# Shaping a minibinder against a response regulator

The target, a response regulator: MRILIAEDDQVLADGLLRSLRAAGAAVDHVSSGSEADAALMTNNEFDLLILDLGLPKLHGLEVLKRLRSRGSALPVLVLTAADSIEERVKGLDYGADDYMAKPFSLQELEARVRALTRRGMGGSTNTIRHGPLEYDQAGRVATIDGKMVELSARELGLLEVLLQRAGRLVSKDQLVERLCEWGEEVSNNAIEVYIHRLRKKIEKGPIRIATVRGLGYCLEKIAS

The starting binder, 64 residues long: SRQRRRFRRELARLLREVEAQPPAEITEAQIGEAYFLIAQLRQWPASRRFARRMYRRLERALSQ

Predicted complex (target, then binder):
Amino acid sequence: MRILIAEDDQVLADGLLRSLRAAGAAVDHVSSGSEADAALMTNNEFDLLILDLGLPKLHGLEVLKRLRSRGSALPVLVLTAADSIEERVKGLDYGADDYMAKPFSLQELEARVRALTRRGMGGSTNTIRHGPLEYDQAGRVATIDGKMVELSARELGLLEVLLQRAGRLVSKDQLVERLCEWGEEVSNNAIEVYIHRLRKKIEKGPIRIATVRGLGYCLEKIAS
Amino acid sequence: SRQRRRFRRELARLLREVEAQPPAEITEAQIGEAYFLIAQLRQWPASRRFARRMYRRLERALSQ
């Protein structure tokens, strides 16, 4: 899961970034609205935007407005000041998916993050299904026909990305980005090795990972 | 409020734990929670001095 945090309060940003990373998310941080808008335009694949409205350079409401005008359905959690009824109303009108007034607890934040990212995966559960394959995100357990499949941490991460985009092409660059923190590089050979190992463990019955030569990989839709 | 008092107690406890550890054993989760609580406590004017004190203690503990 990859999260962009747009927050100019460095202490809050540091707290959020470290806490969400400790919980297993890939987290990027920007401290201005113009940086947020630029990051959202470079076509990085974020699963959630956490957006403080009171950003310098470009106000967070304008960031949100521009994001939605580009046709993005990226889930957005807005952070608001305690006494800003006006910001709450405008945030929802401009297409925010949820909001939290400061102050809030980490437990409250984590619950809303789960709800918003679960909605983006098409369900109200932590389980992703692909034919006989089931993946429990919370438990980090994959089963095929109810039998556990032993996967390494990297293989699990790869499977999760492919499941989230089942039937769609995922490039090696997208896989690297989704598996690594911002600015880290992973070799293309490593992705190929993980794909090979994953195939050997999960390609049973109708489950197929296709290689699209020169472009990437696709977990094929289950036919019929 | 109850939430403000809870955050104050949690942060004070966390800082004592952090200060009792060698710097190399302080975890990213502890640092993240401490910064988070400091940021939340700054929302209450009555807790701003406390939050500033805790921030200075945290920074000192991290720098040895």

The site has two neighboring parts. One is a target helix carrying V11, L12, D14, G15, L16, R18, S19 and A22, with D9 in the loop just before it. The other is the target loop from K102 to S105, which leads into L106. The binder lays its second helix across both.

All structures and binding outcomes here come from computation, and none has been measured. Each mutant is made from, and compared with, the working design, meaning the best binder so far.

## The middle of the binder's second helix

The first mutation is Y35->I, at a tyrosine that rests against the target's V11, D14 and R18. Computationally, this mutant binds less well than the starting design. Isoleucine keeps those neighbors and adds the target's G15, but the binder's I38 and Y55 lose touch with V11. The ring may help seat the surrounding side chains.

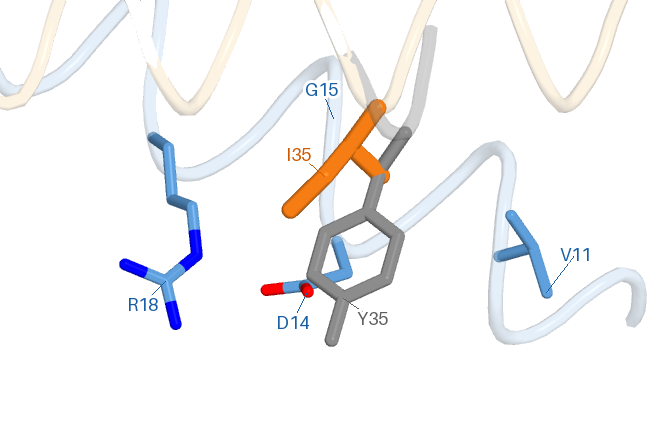
Y35->I, with the old side chain in gray, the new one in orange and target residues V11, D14, G15 and R18 in blue. Throughout, dashed lines are the polar contacts of just the one model drawn; only those that persist from model to model count as bonds in the text.

Next come E28->R and F36->S. E28 forms a salt bridge with the target's R18, while F36 nestles among its L12, L16, F104, S105 and L106. Against the working design, the pair ranks far lower for predicted binding. No reliable bound arrangement emerges, so the cause is a guess: arginine may repel R18, and serine may leave a hydrophobic patch uncovered.

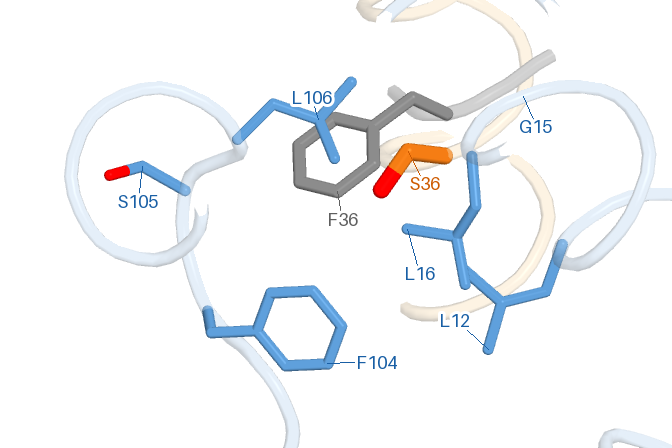
F36->S beside target residues L12, L16 and F104 to L106.

Y35->K, F36->H and Q43->R change both of those aromatic residues, along with a glutamine that touches the target's K102 and P103. Edited this way, the binder is expected to bind much less strongly. It cannot be placed on the target with confidence. Extra positive charge near the target's R18 and K102 could be responsible, but no mutation can be singled out.

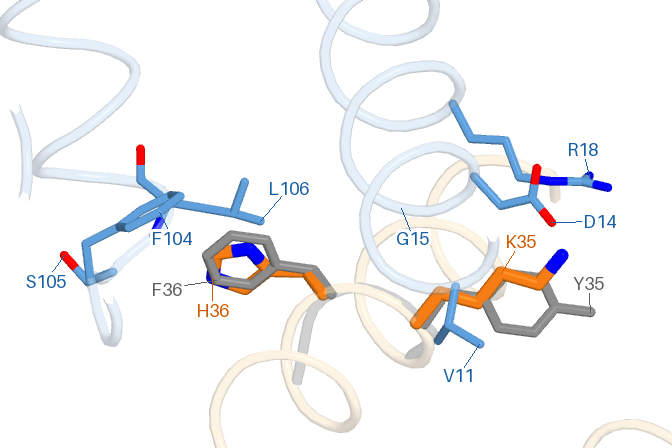
An overlay of F36->H and Y35->K near target residues V11, D14, R18 and F104 to L106.

F36->W alone enlarges the ring that sits between the target's leucines and its loop. The prediction is a large step back from the working design. With no trustworthy model of the complex, we can only infer that tryptophan is too bulky for this space.

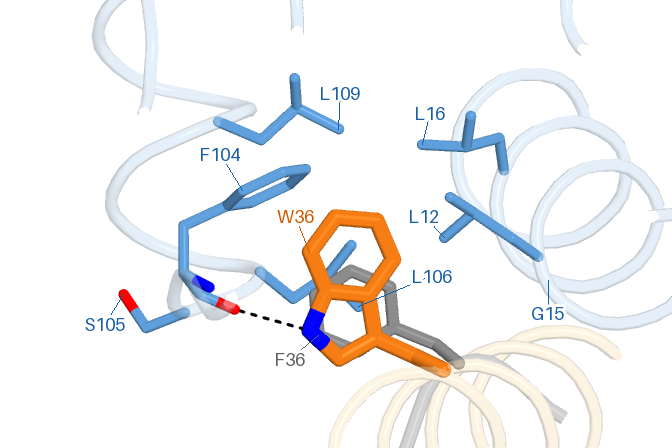
F36->W among target residues L12, L16, F104, L106 and L109.

## Between the target's helix and loop

L15->M changes a first-helix residue with no lasting target contact. It comes with Q40->F, replacing a glutamine that touches the target's P103 and hydrogen-bonds to the backbone of F104. The computed verdict is an improved binder, and both mutations enter the working design.

F40 trades the hydrogen bond for packing against the target's L12, K102, P103 and F104, while the binder's Q43 slips away from the loop and its Y55 from the target's V11. Covering more nonpolar surface is a plausible benefit, though M15 may contribute indirectly.

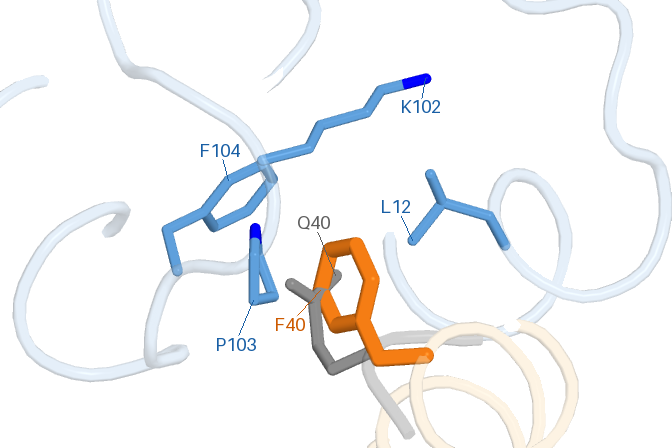
Q40->F with target residues L12, K102, P103 and F104.

The next mutant combines Q3->M, F36->H and F40->M. Q3 lies against the target's P103, and both phenylalanines span the gap from its L12 to its loop. In the computation, this binder compares favorably with the working design, so all three mutations are carried forward.

H36 hydrogen-bonds to the target backbone at F104 and L106, giving up contact with L12 and L16. M40 still covers the target's L12, P103 and F104, M3 stays on P103, and the binder's F7 picks up the target's S105. Histidine may suit this spot as a compact ring that can also satisfy backbone polar groups. It appeared in an earlier mutant that fared badly, so the accompanying mutations evidently matter.

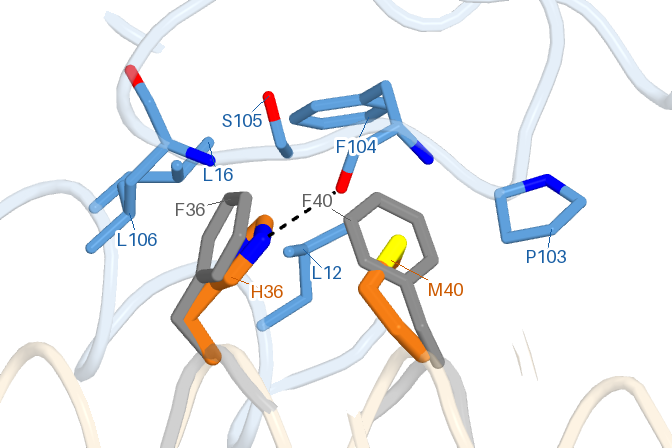
An overlay of F36->H and F40->M with target residues L12, L16 and P103 to L106.

I31->E, Y35->N and R42->V run along the side facing the target helix. I31 touches the target's R18, Y35 lies across V11, D14 and R18, and R42 pairs with D9 while leaning on V11. Set beside the working design, this variant ranks much lower for modelled binding.

The binder shifts. E31 takes over the salt bridge to the target's R18 from E28, N35 hydrogen-bonds to the backbone of G15, and V42 meets V11 and L12 but cannot pair with D9. The binder's M40 and Q43 gain contacts as its M3 and F7 lose theirs. The new interactions apparently do not repay the loss of the original seating.

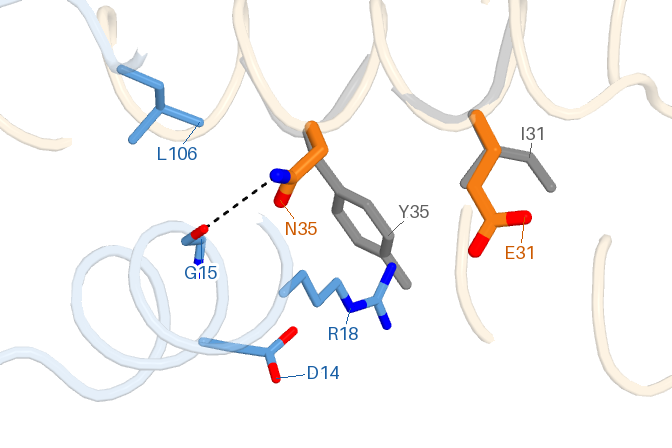
An overlay of Y35->N and I31->E near target residues D14, G15, R18 and L106.

## The two ends of the contact helix

Q43->Y replaces a glutamine that now only grazes the target's K102 and P103. With this change, the binder is predicted to bind more strongly, and Y43 joins the working design. Tyrosine packs against both residues and hydrogen-bonds to K102. Since the mutation stands alone, it earns the credit, probably because its ring supplies a broad surface and its hydroxyl a partner for the lysine.

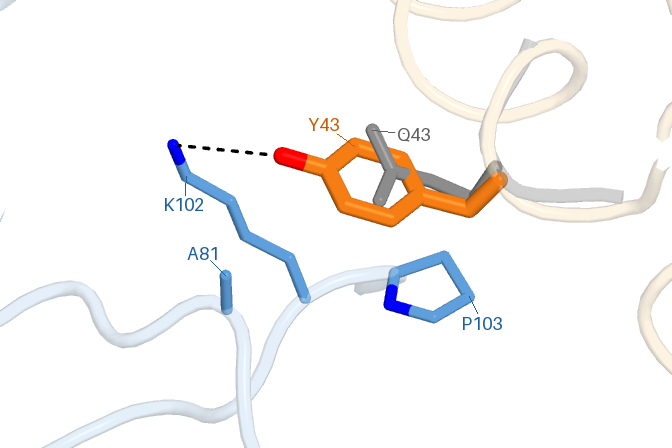
Q43->Y beside target residues A81, K102 and P103.

G32->H, H36->S and Y43->H come together. G32 just brushes the target's G15, R18 and S19, H36 bonds to the backbone of F104, and Y43 engages K102 and P103. The modelled result is a steep decline from the working design. No dependable placement is found. Crowding at position 32 and lost packing at 36 or 43 are all possible causes.

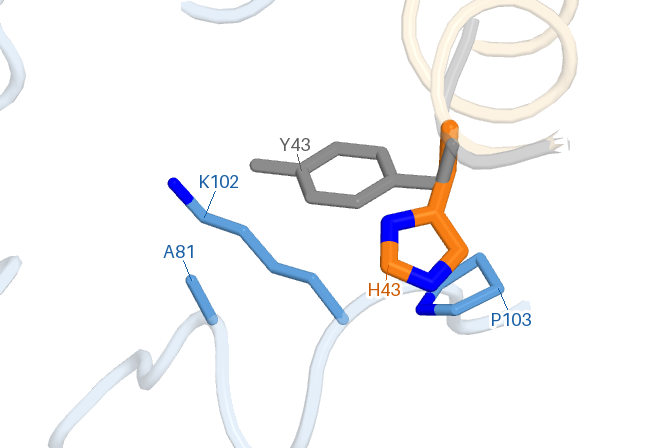
An overlay of Y43->H with target residues A81, K102 and P103.

E28->T alters the partner of the target's R18, and W44->Y alters a binder loop residue resting on the target's P103. The predicted verdict is a weaker binder. T28 touches the target's R18 and A22, and Y44 remains on P103. Losing the salt bridge is a likely cost, although the smaller ring at 44 could matter too.

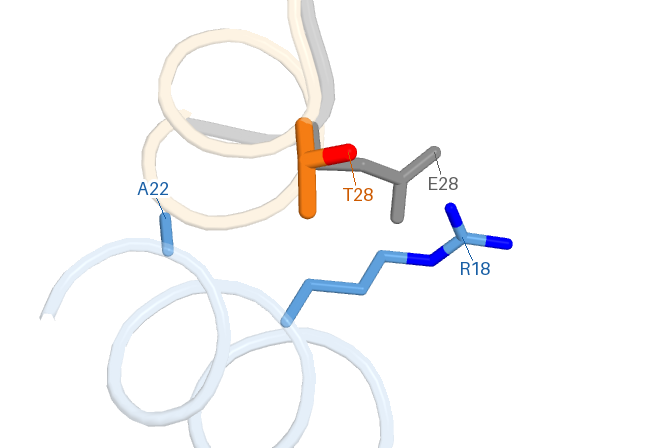
E28->T with target residues R18 and A22.

Another mutant carries E25->D, G32->A and W44->F. E25 sits in a loop without a consistent target partner, G32 skims the target helix, and W44 covers the target's P103. By computation, it binds far less well than the working design.

A32 now presses on the target's R18 and S19, and F44 keeps P103. Meanwhile, the binder's F7 loses the target's F104, and its Y43 loses P103. Even a methyl group at 32 may wedge the helices apart, but its effect is not separated from the other changes.

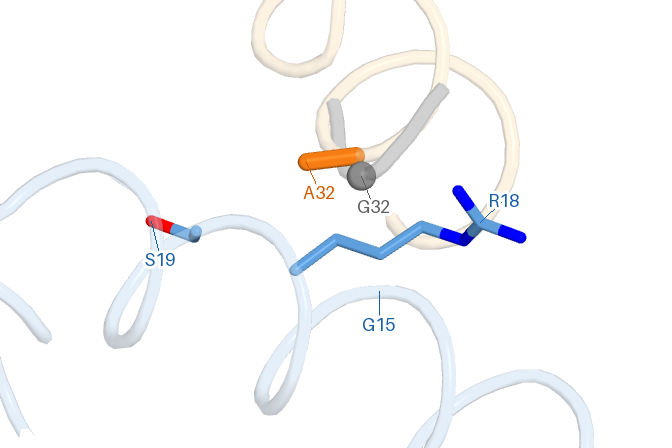
G32->A facing target residues G15, R18 and S19.

## Around the target's V11, L12 and P103

I38->V shortens a side chain on the target's V11, while M40->F restores a ring where methionine meets L12, P103 and F104. This variant ranks below the working design for predicted binding. V38 still reaches the target's V11 and F40 adds K102, but the binder's Y43 loses both its hydrogen bond to K102 and its contact with P103. Phenylalanine belonged to an earlier improvement, yet here it may compete with Y43 for room.

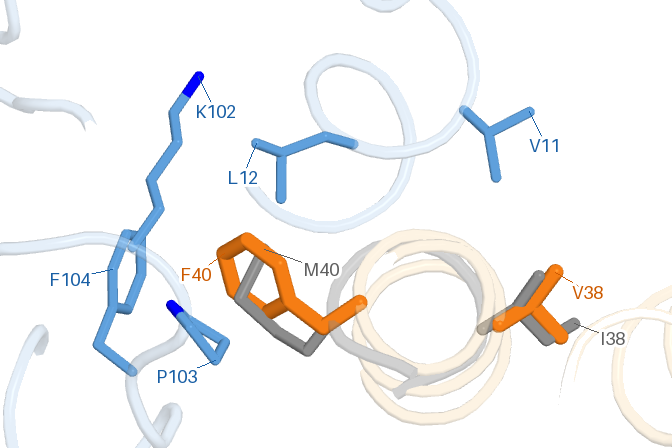
M40->F and I38->V with target residues V11, L12 and K102 to F104.

R6->S replaces an arginine at the fringe of the target's S105, and W44->M removes the ring over P103. So edited, the binder is expected to hold the target less tightly. S6 makes no persistent contact, and although M44 touches the target's P103, the binder's Y43 no longer does. Tryptophan may help position its neighbor, though a role for R6 cannot be excluded.

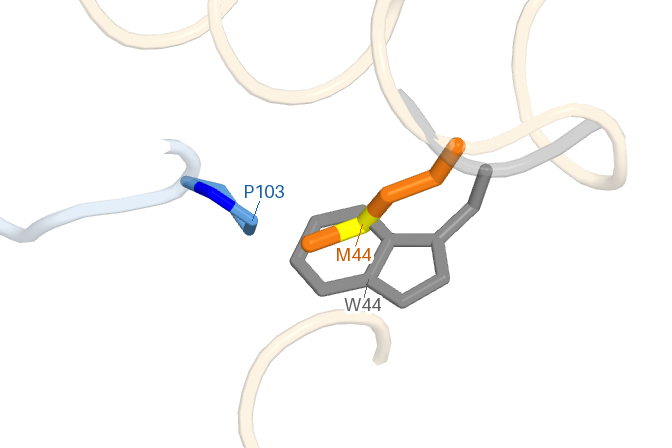
W44->M next to target residue P103.

M40->L exchanges one hydrophobic side chain for another against the target's L12, P103 and F104. The prediction is a large regression from the working design. Leucine touches the same residues, but the hydrogen bond from the binder's Y43 to the target's K102 disappears. A branched side chain may fit less easily than flexible methionine, though the contacts do not fully explain so large a drop.

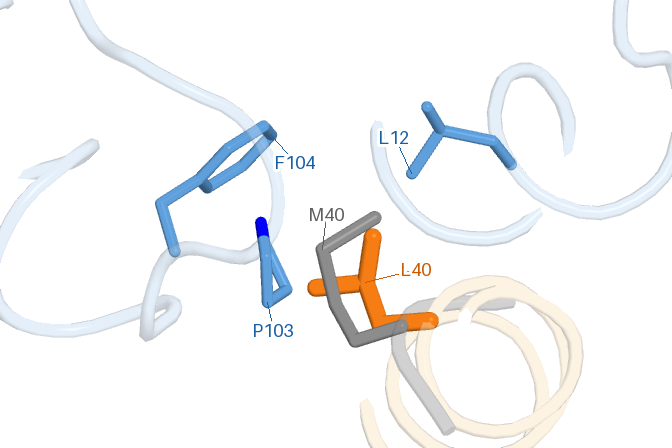
M40->L among target residues L12, P103 and F104.

A39->E changes a small residue tucked against the target's V11 and L12. The computed verdict is a severely impaired binder. Glutamate keeps those contacts but brings its negative charge close to the target's D9. The binder's R42 loses its salt bridge to D9, and both R42 and I38 come off the target's V11. Repulsion and crowding probably act together.

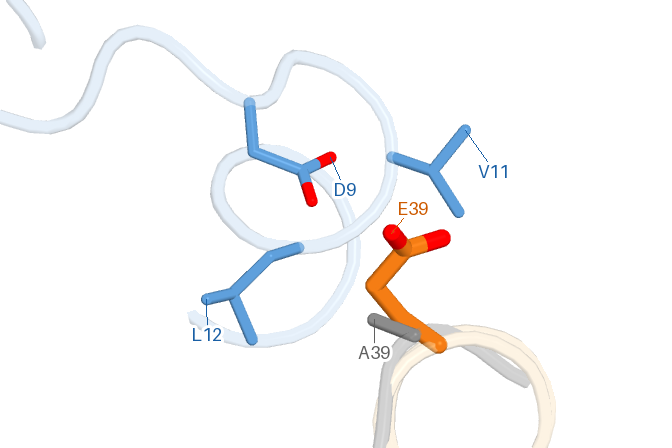
A39->E near target residues D9, V11 and L12.

## The interface as a whole

The best design overall is the one reached with Q43->Y, which also carries Q3->M, L15->M, F36->H and Q40->M (by way of phenylalanine). Its predicted binding is far better than the starting binder's, and its interface is modelled with confidence.

Its sequence: SRMRRRFRRELARLMREVEAQPPAEITEAQIGEAYHLIAMLRYWPASRRFARRMYRRLERALSQ

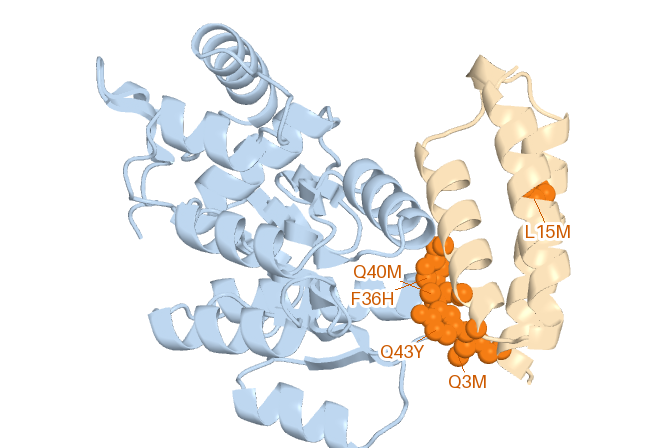
The final complex, with the target in pale blue, the binder in pale orange and side chains that differ from the start as orange spheres.

Along the target's loop, the predictions favor close packing combined with well-placed hydrogen bonds. The clearest choices are tyrosine at binder position 43, reaching the target's K102 and P103, and flexible methionine at 40, between L12 and the loop. Histidine at 36 and tryptophan at 44 complete this patch, though their support comes from combined mutations. The binder's M3 and F7 add nonpolar contact from the first helix.

Along the target's helix, the predictions favor keeping the binder's Y35, I38 and small A39 around the target's V11, with I31 against R18. Complementary charges flank this strip: an acid at binder position 28 for the target's R18, and a base at 42 for its D9.

The clearest things to avoid are tryptophan at 36, glutamate at 39, leucine at 40 and, less severely, isoleucine at 35. Keeping glycine at 32 also looks prudent. Several mutants preserve their own contacts while disturbing a neighbor's, so the predictions favor side chains that fit the target and leave the surrounding interactions intact.